Biochemist: The target is a peptidase S74 domain-containing protein from sulfur-oxidizing symbionts: MIITGGAIAQPSPSSTTDYDPTASLSLTIPFGAGGIRDFGISLNLLTTNEENAWMGGAGVTFYPARDNKLGCSVIGGRNFTNSELHFGYDFCQKVFNFGVGVLDTKGEDSVEVLQDSDIRLKQDVEQIATLDNGLKLYSFKYLWDDTTYVGVMAQDLLQQAGYRDTVTTGNNGFYAVYYSRLGLKMVTLDEWQQDNTSIFL

The starting binder is a nanobody: QVQLQESGGGLVQAGGSLRLSCAASGNISGINLMGWYRQAPGKEREFVAGIVGEIELYADSVKGRFTISRDNAKNTVYLQMNSLKPEDTAVYYCAAIVLRKSRSYWGQGTQVTVSS

Co-folded model of the target and the binder:
Amino acid sequence: MIITGGAIAQPSPSSTTDYDPTASLSLTIPFGAGGIRDFGISLNLLTTNEENAWMGGAGVTFYPARDNKLGCSVIGGRNFTNSELHFGYDFCQKVFNFGVGVLDTKGEDSVEVLQDSDIRLKQDVEQIATLDNGLKLYSFKYLWDDTTYVGVMAQDLLQQAGYRDTVTTGNNGFYAVYYSRLGLKMVTLDEWQQDNTSIFL
Amino acid sequence: QVQLQESGGGLVQAGGSLRLSCAASGNISGINLMGWYRQAPGKEREFVAGIVGEIELYADSVKGRFTISRDNAKNTVYLQMNSLKPEDTAVYYCAAIVLRKSRSYWGQGTQVTVSS
């Protein structure tokens, strides 16, 4: 089982820290008055994937050495970079446990932001600025949205040396851009007019 | 895949000692736990000892008599069994967990027989 924590592209970026629920796989060690009895493999749902954060969760444990044994736990602990430590209580087996697990964490402000950036999906496109690195900023609307945004065009990035790794082709056949790899976020025109630095991460 | 090879089992008189070895080979990156279980005839498999990181874990029935240790250079875990009793007679299995693959791996087992 592979746990992926990649961000889904959004047209409206957010600057607030958020806590996205996620899953972890853990090595789980039950303990009690009679000592250590086993080890298990748990699949846990955690309240957040944020690295260096406290979290809660719940999990189901399989004990490979024990016939027909399943655990069910409530856990609390701390995420690190792509790992977690937790302590819990297994209500199904009626024992305390601790665990060491793995998950895909995100750092603060390190979420990959993938945005539809193909000019064919846009209308009312007008260049409004040029960044110091030579990238052009445009105001535009998506074909499905009345909001005017400020952002870049995938076609420009494909023509400029060193930026091809910021462009990918989506399942729909249109280009998308990893804004986070450019140090940028897509904003509305109103936001950009209030603060021209709002486009920068 | 992980392959586990046990060695060191045999026949010993009560009060004697044996040292079991378990060498891991194959795609050994990511092993999170190595340890030992045992199964006596007619009984369920039971945990004996294990290592997670630097933490040594023991079943109450073997504390003070058995010692688990590890040689990281050889990817080998040892079980030193002292003061053996007839009730320690069992097939001893080495086990490893690779958490990222959600898999456990087991050796074929080695017989330990403690005679009175």

How does it sit?

Structural biologist: Every structure and outcome here is computed, with nothing measured. Numbered sequentially, the binder's CDR residues Leu33, Ile97 and Leu99 cover a hydrophobic target patch of Leu25, Leu27, Phe39 and Ile41. Its framework residues Tyr37, Phe47 and Trp106 meet the target loops around Asp38 and Pro64.

Biochemist: Call the best design so far the parent. If it acquires A95V, R100Y and R103K, which way would binding move?

Structural biologist: Sharply downward, most likely. In CDR3, Arg100 rests on target Val102, Arg103 grazes target Ile41, and Ala95 has no stable contact. The candidate has no reliable pose, so the cause is unclear.

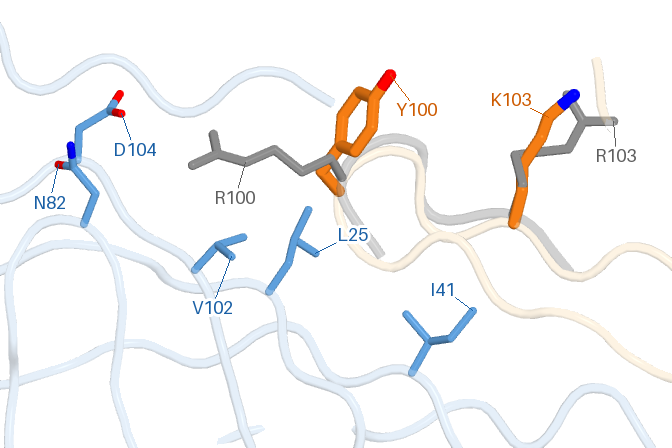
R100Y and R103K overlaid on the parent's pose near target Ile41 and Val102, with old side chains gray, new ones orange and target residues blue. The close-ups each come from a single predicted structure, whose polar contacts are dashed; the discussion ignores those that don't recur across predictions.

Biochemist: Would I97F with L99Y be a gain or a loss?

Structural biologist: A large predicted loss. Both CDR3 residues originally lie against target Leu27. Two aromatic rings might crowd each other there, but no dependable pose shows it.

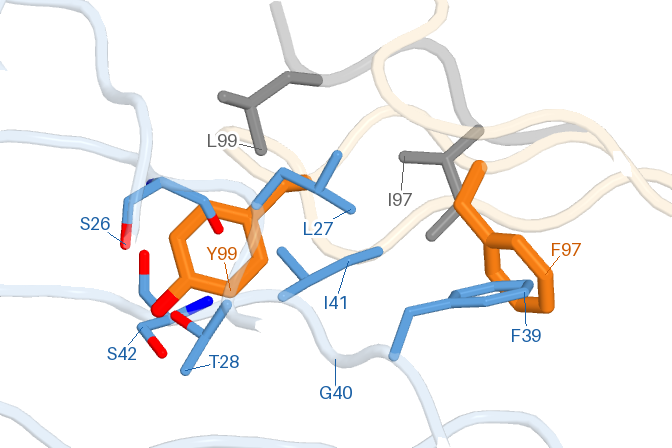
L99Y and I97F overlaid near target Leu27, Phe39 and Ile41.

Biochemist: Do G30S and S102A strengthen binding?

Structural biologist: Yes, predicted binding strengthens, and this becomes the parent. Binder position 30 has no lasting contact either way. Ser102 brushes target Leu25 and Ile41, and alanine only the latter, so contacts don't explain the gain.

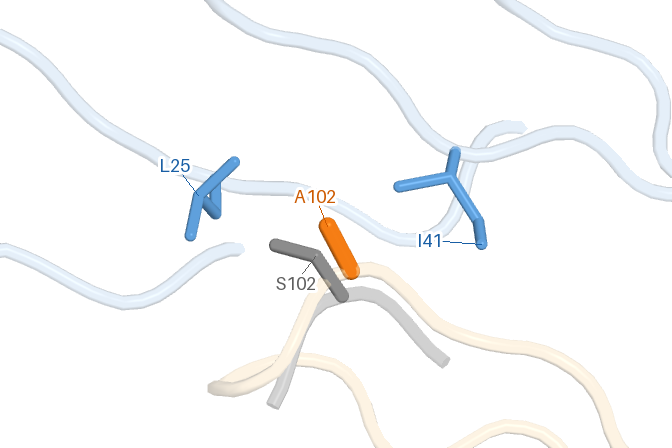
S102A beside target Leu25 and Ile41.

Biochemist: Would I97T, L99F and A102G be worth keeping?

Structural biologist: No, predicted binding declines steeply, leaving no clear pose. Threonine would put a hydroxyl against target Leu27 and Ile41, and glycine may loosen CDR3.

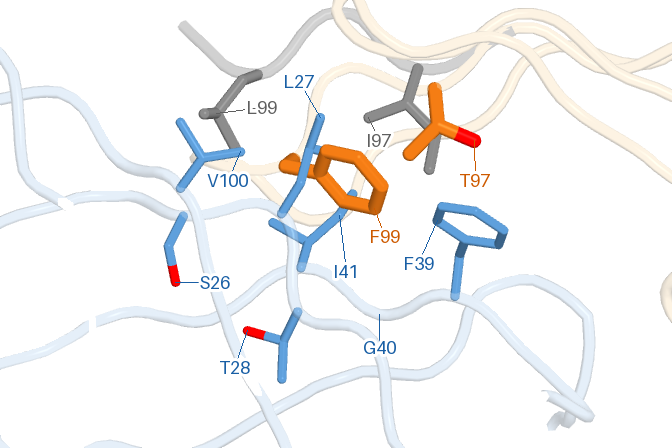
L99F and I97T overlaid near target Leu27 and Ile41.

Biochemist: What is expected from L33A, L57F and I97T?

Structural biologist: Probably diminished binding. The original side chains cover target Ile36, Phe39, Leu27 and Ile41. The candidate sits elsewhere, its Phe57 against target Leu121, Trp144 and Phe174, perhaps because shrinking the other two residues weakens the original grip.

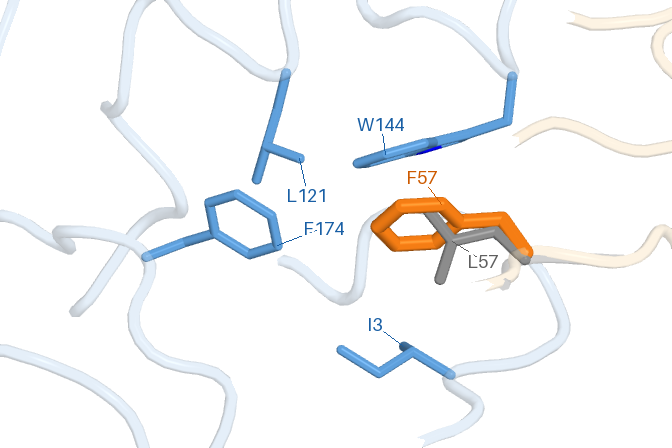
L57F near target Leu121, Trp144 and Phe174, with the parent overlaid on the candidate's pose.

Biochemist: Do L33G and I97V sacrifice binding strength?

Structural biologist: Yes, modelled strength drops. Binder residue 33 leaves target Phe39, and Val97 trades target Leu27 for Phe62 and Pro64 as the pose shifts. Despite some new contacts, binder Phe47 loses target Ile36, and binder Leu99 loses target Leu25.

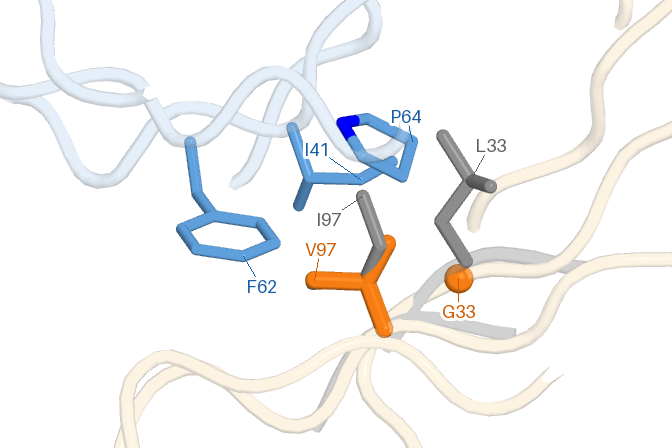
I97V and L33G near target Ile41, Phe62 and Pro64, with the parent overlaid on the candidate's pose.

Biochemist: Where would I97Y, L99A and R103Y move binding?

Structural biologist: Far downward, most likely, with no settled pose. Binder Leu99 spans the target strand from Leu25 to Leu27, which alanine probably cannot cover, though either tyrosine could also contribute.

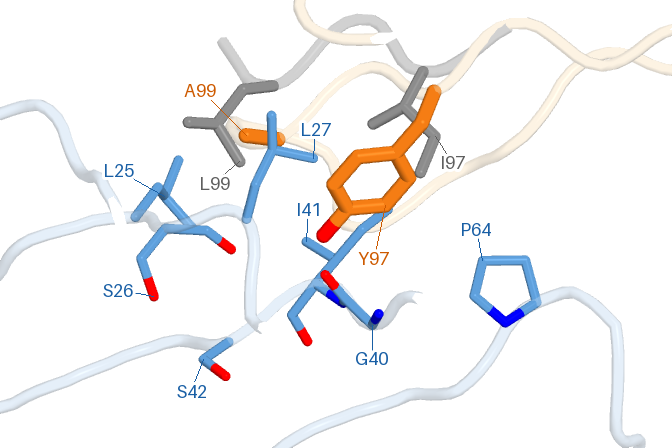
I97Y and L99A overlaid near target Leu25, Leu27 and Ile41.

Biochemist: Are L57D, A102P and S104A a gain or a loss?

Structural biologist: A heavy computed loss, with the placement uncertain. CDR2's Leu57 lies on target Ile36 and Phe39, where burying a carboxylate should be costly. Proline may also distort CDR3, whose Ser104 meets target Pro64.

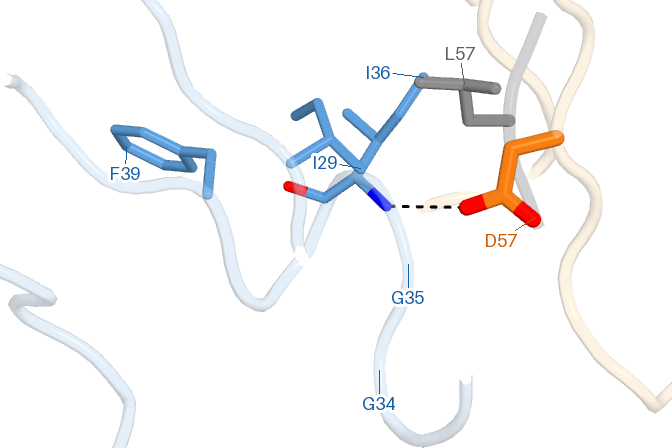
L57D beside target Ile29, Ile36 and Phe39.

Biochemist: Do L57Y, I97E and R103D strengthen binding?

Structural biologist: No, it is predicted to get much weaker, and no convincing pose emerges. Replacing binder Ile97 with glutamate would bring charge against target Leu27 and Ile41, which cannot compensate for the water it sheds.

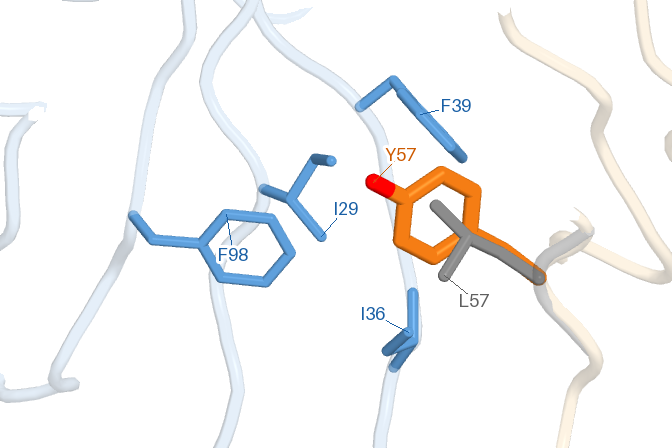
L57Y overlaid near target Ile29, Ile36 and Phe39.

Biochemist: Would L33A with A102F be worth adopting?

Structural biologist: No, computed binding falls severely. Binder Leu33 leans on target Phe39, while binder Ala102 only skims target Ile41. Without a trustworthy pose, the effects of shrinking one and enlarging the other can't be separated.

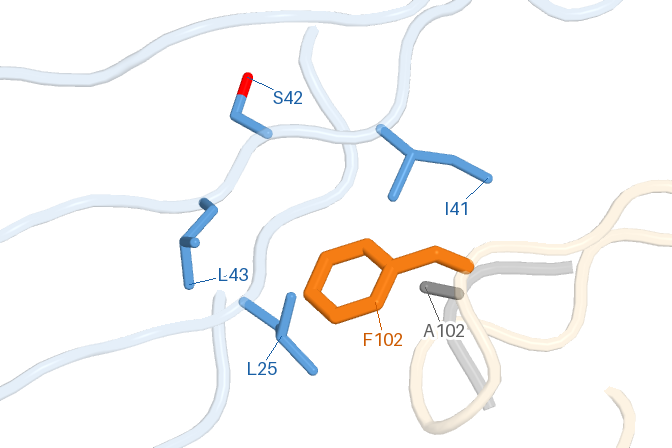
A102F overlaid near target Leu25, Ile41 and Leu43.

Biochemist: What should I expect from I55L, I97F and A102F?

Structural biologist: Probably greatly improved binding, making this the parent. Binder Phe97 keeps target Leu27 and Ile41 and adds Phe39 and Pro64. Binder Phe102 reaches target Leu25, Ile41, Ser42, Leu43 and Phe62, while Leu55, like the isoleucine before it, has no steady contact. The rings plausibly fill hydrophobic space that smaller residues left open. Each appeared earlier in a losing candidate, so the accompanying substitutions seem to matter.

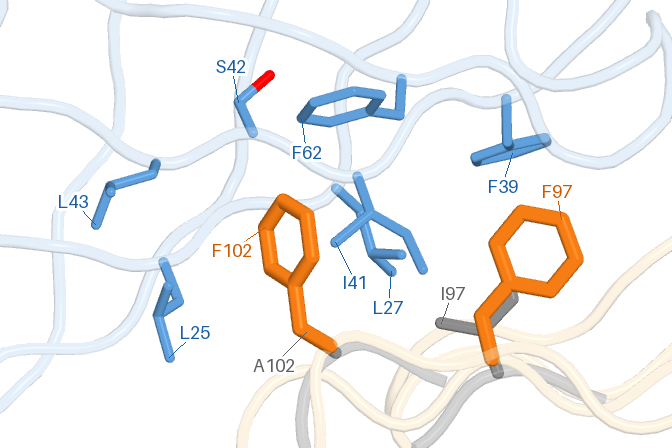
I97F and A102F among target Leu25, Leu27, Phe39, Ile41, Leu43 and Phe62.

Biochemist: Do F97E and F102L sacrifice strength?

Structural biologist: Yes, a great deal in the prediction, and the pose becomes uncertain. Both rings flanking target Ile41 go, and glutamate again seems ill suited to that nonpolar surface.

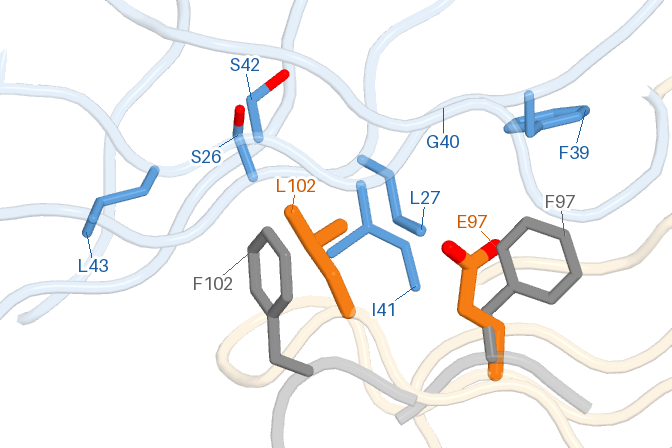
F102L and F97E overlaid near target Leu27, Ile41 and Leu43.

Biochemist: If the parent acquires I28T, L33G and K101E, where does binding go?

Structural biologist: Steeply downward, most likely. Binder Leu33 contacts target Leu27 and Phe39, whereas glycine hardly reaches the former. Binder Phe47 loses its backbone hydrogen bond to target Arg37, and binder Trp106 leaves target Pro64. Positions 28 and 101 have no stable contact before or after, but could influence the binder's loops.

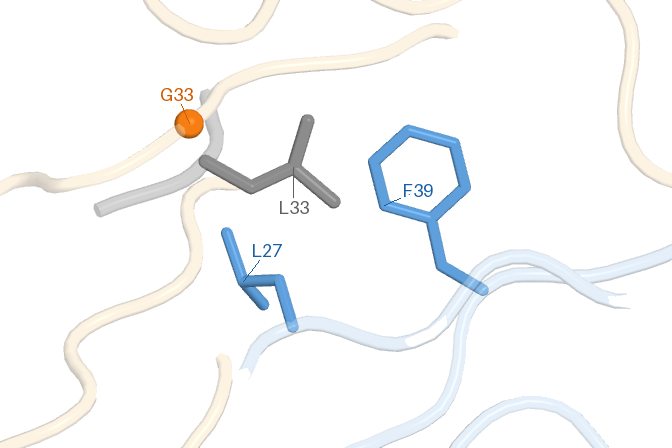
L33G beside target Leu27 and Phe39.

Biochemist: Would L33M, R103Y and S104R be a gain or a loss?

Structural biologist: A large loss is expected, with no reliable placement. Small binder Ser104 fits against target Pro64, where arginine may lack room, although that substitution isn't isolated.

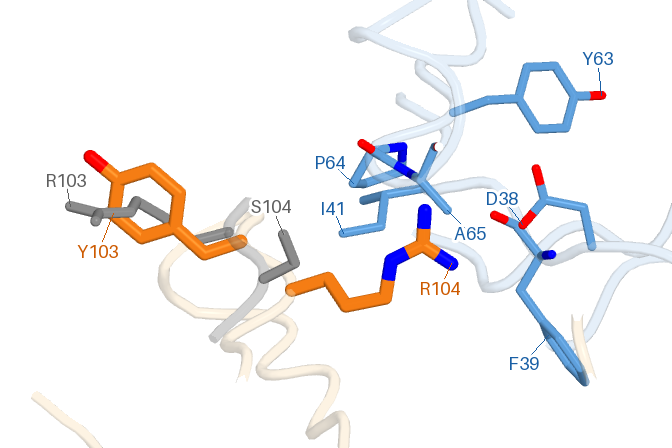
S104R and R103Y overlaid near target Ile41 and Pro64.

Biochemist: Do Y58R and F97S strengthen binding?

Structural biologist: No, modelled binding is far weaker and the pose unresolved. Binder Tyr58 only grazes target Ile36, so the likelier cause is small, polar serine uncovering target Leu27, Phe39, Ile41 and Pro64.

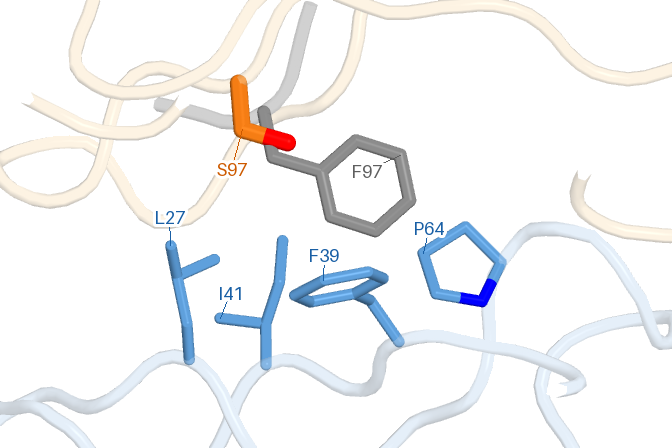
F97S overlaid near target Leu27, Phe39, Ile41 and Pro64.

Biochemist: Would L33I and A59F be worth keeping?

Structural biologist: No, predicted binding declines sharply. Isoleucine branches nearer the backbone and may fit target Leu27 and Phe39 differently, while phenylalanine adds bulk near target Ile36. No firm pose distinguishes these explanations.

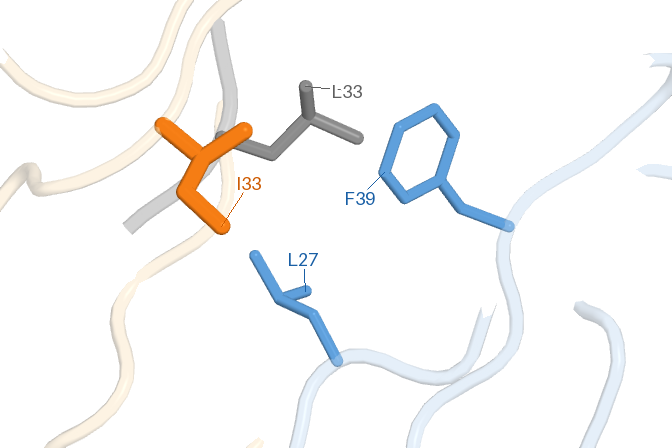
L33I overlaid near target Leu27 and Phe39.

Biochemist: What is the expected outcome of L57F, R100M and F102L?

Structural biologist: Probably much diminished binding. Binder Phe57 adds target Ile29, and Met100 makes only glancing contacts. Binder Leu102 keeps target Leu25 and Leu43 but loses Ile41, Ser42 and Phe62, suggesting that the ring's breadth matters as well as its hydrophobicity.

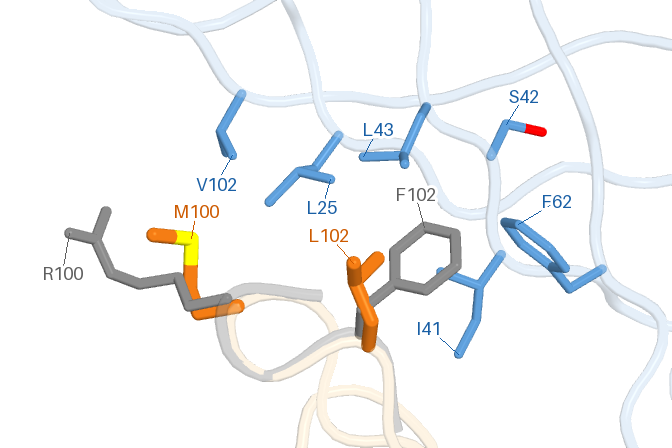
F102L and R100M near target Leu25, Ile41, Leu43, Phe62 and Val102.

Biochemist: Do L33G, G53L and K101E sacrifice binding strength?

Structural biologist: No, predicted strength improves, and this becomes the parent. Binder Gly33 again gives up packing against target Leu27 and Phe39, and Glu101 has no steady contact. But CDR2's Leu53 reaches target Val100, which glycine did not. Binder Val52 joins it there, and binder Leu57 gains target Ile29. L33G and K101E fared badly alongside I28T, so the new CDR2 packing is a plausible explanation, though retaining binder Ile28 may also count.

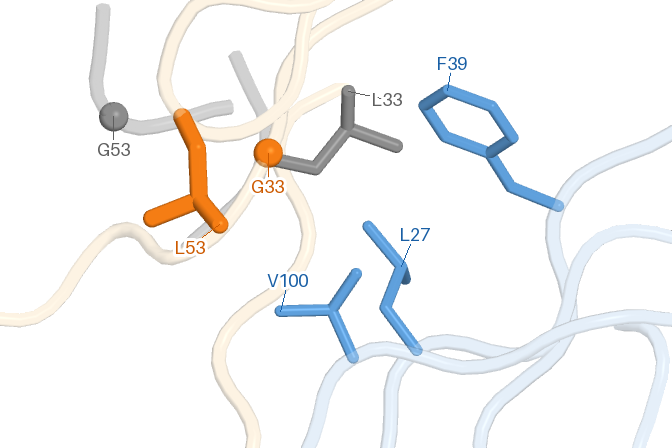
L33G and G53L near target Leu27, Phe39 and Val100.

Biochemist: Which design is best overall?

Structural biologist: That candidate, with a confidently modelled interface and far better predicted binding than the start. It carries G30S, L33G, G53L, I55L, I97F, K101E and S102F: QVQLQESGGGLVQAGGSLRLSCAASGNISSINGMGWYRQAPGKEREFVAGIVLELELYADSVKGRFTISRDNAKNTVYLQMNSLKPEDTAVYYCAAFVLREFRSYWGQGTQVTVSS

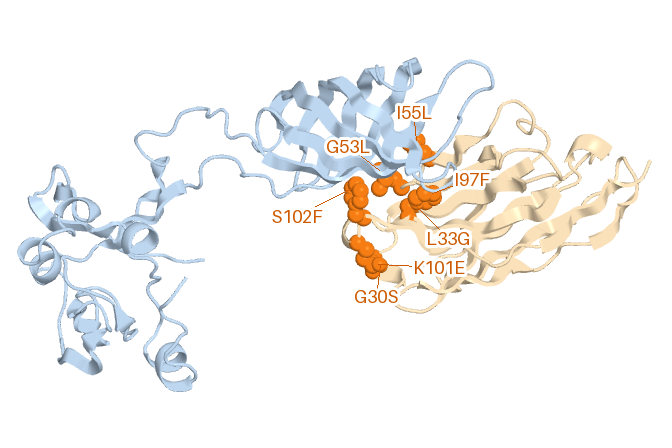
The final complex, with the target pale blue, the binder pale orange and side chains that differ from the start as orange spheres.

Biochemist: What does this target want from a binder?

Structural biologist: The predictions favor broad hydrophobic coverage of its strands. In CDR3, that means phenylalanines at 97 and 102 around target Ile41, with Leu99 along target Leu25 to Leu27. In CDR2, Val52 and Leu53 cover target Val100, and Leu57 covers target Ile29, Ile36, Phe39 and Phe98.

The binder's framework holds the loops: Tyr37 hydrogen-bonds to target Asp38, Asp60 bonds to the backbone of target Gly34 and Gly35, and Phe47 and Trp106 supply aromatic packing.

The predictions disfavor candidates with charged or small polar residues at binder position 97, aspartate at 57, leucine replacing Phe102, or replacements for Leu99. Shrinking Leu33 accompanies a gain only alongside Leu53. Since the substitutions came in groups, these preferences are best read as combinations.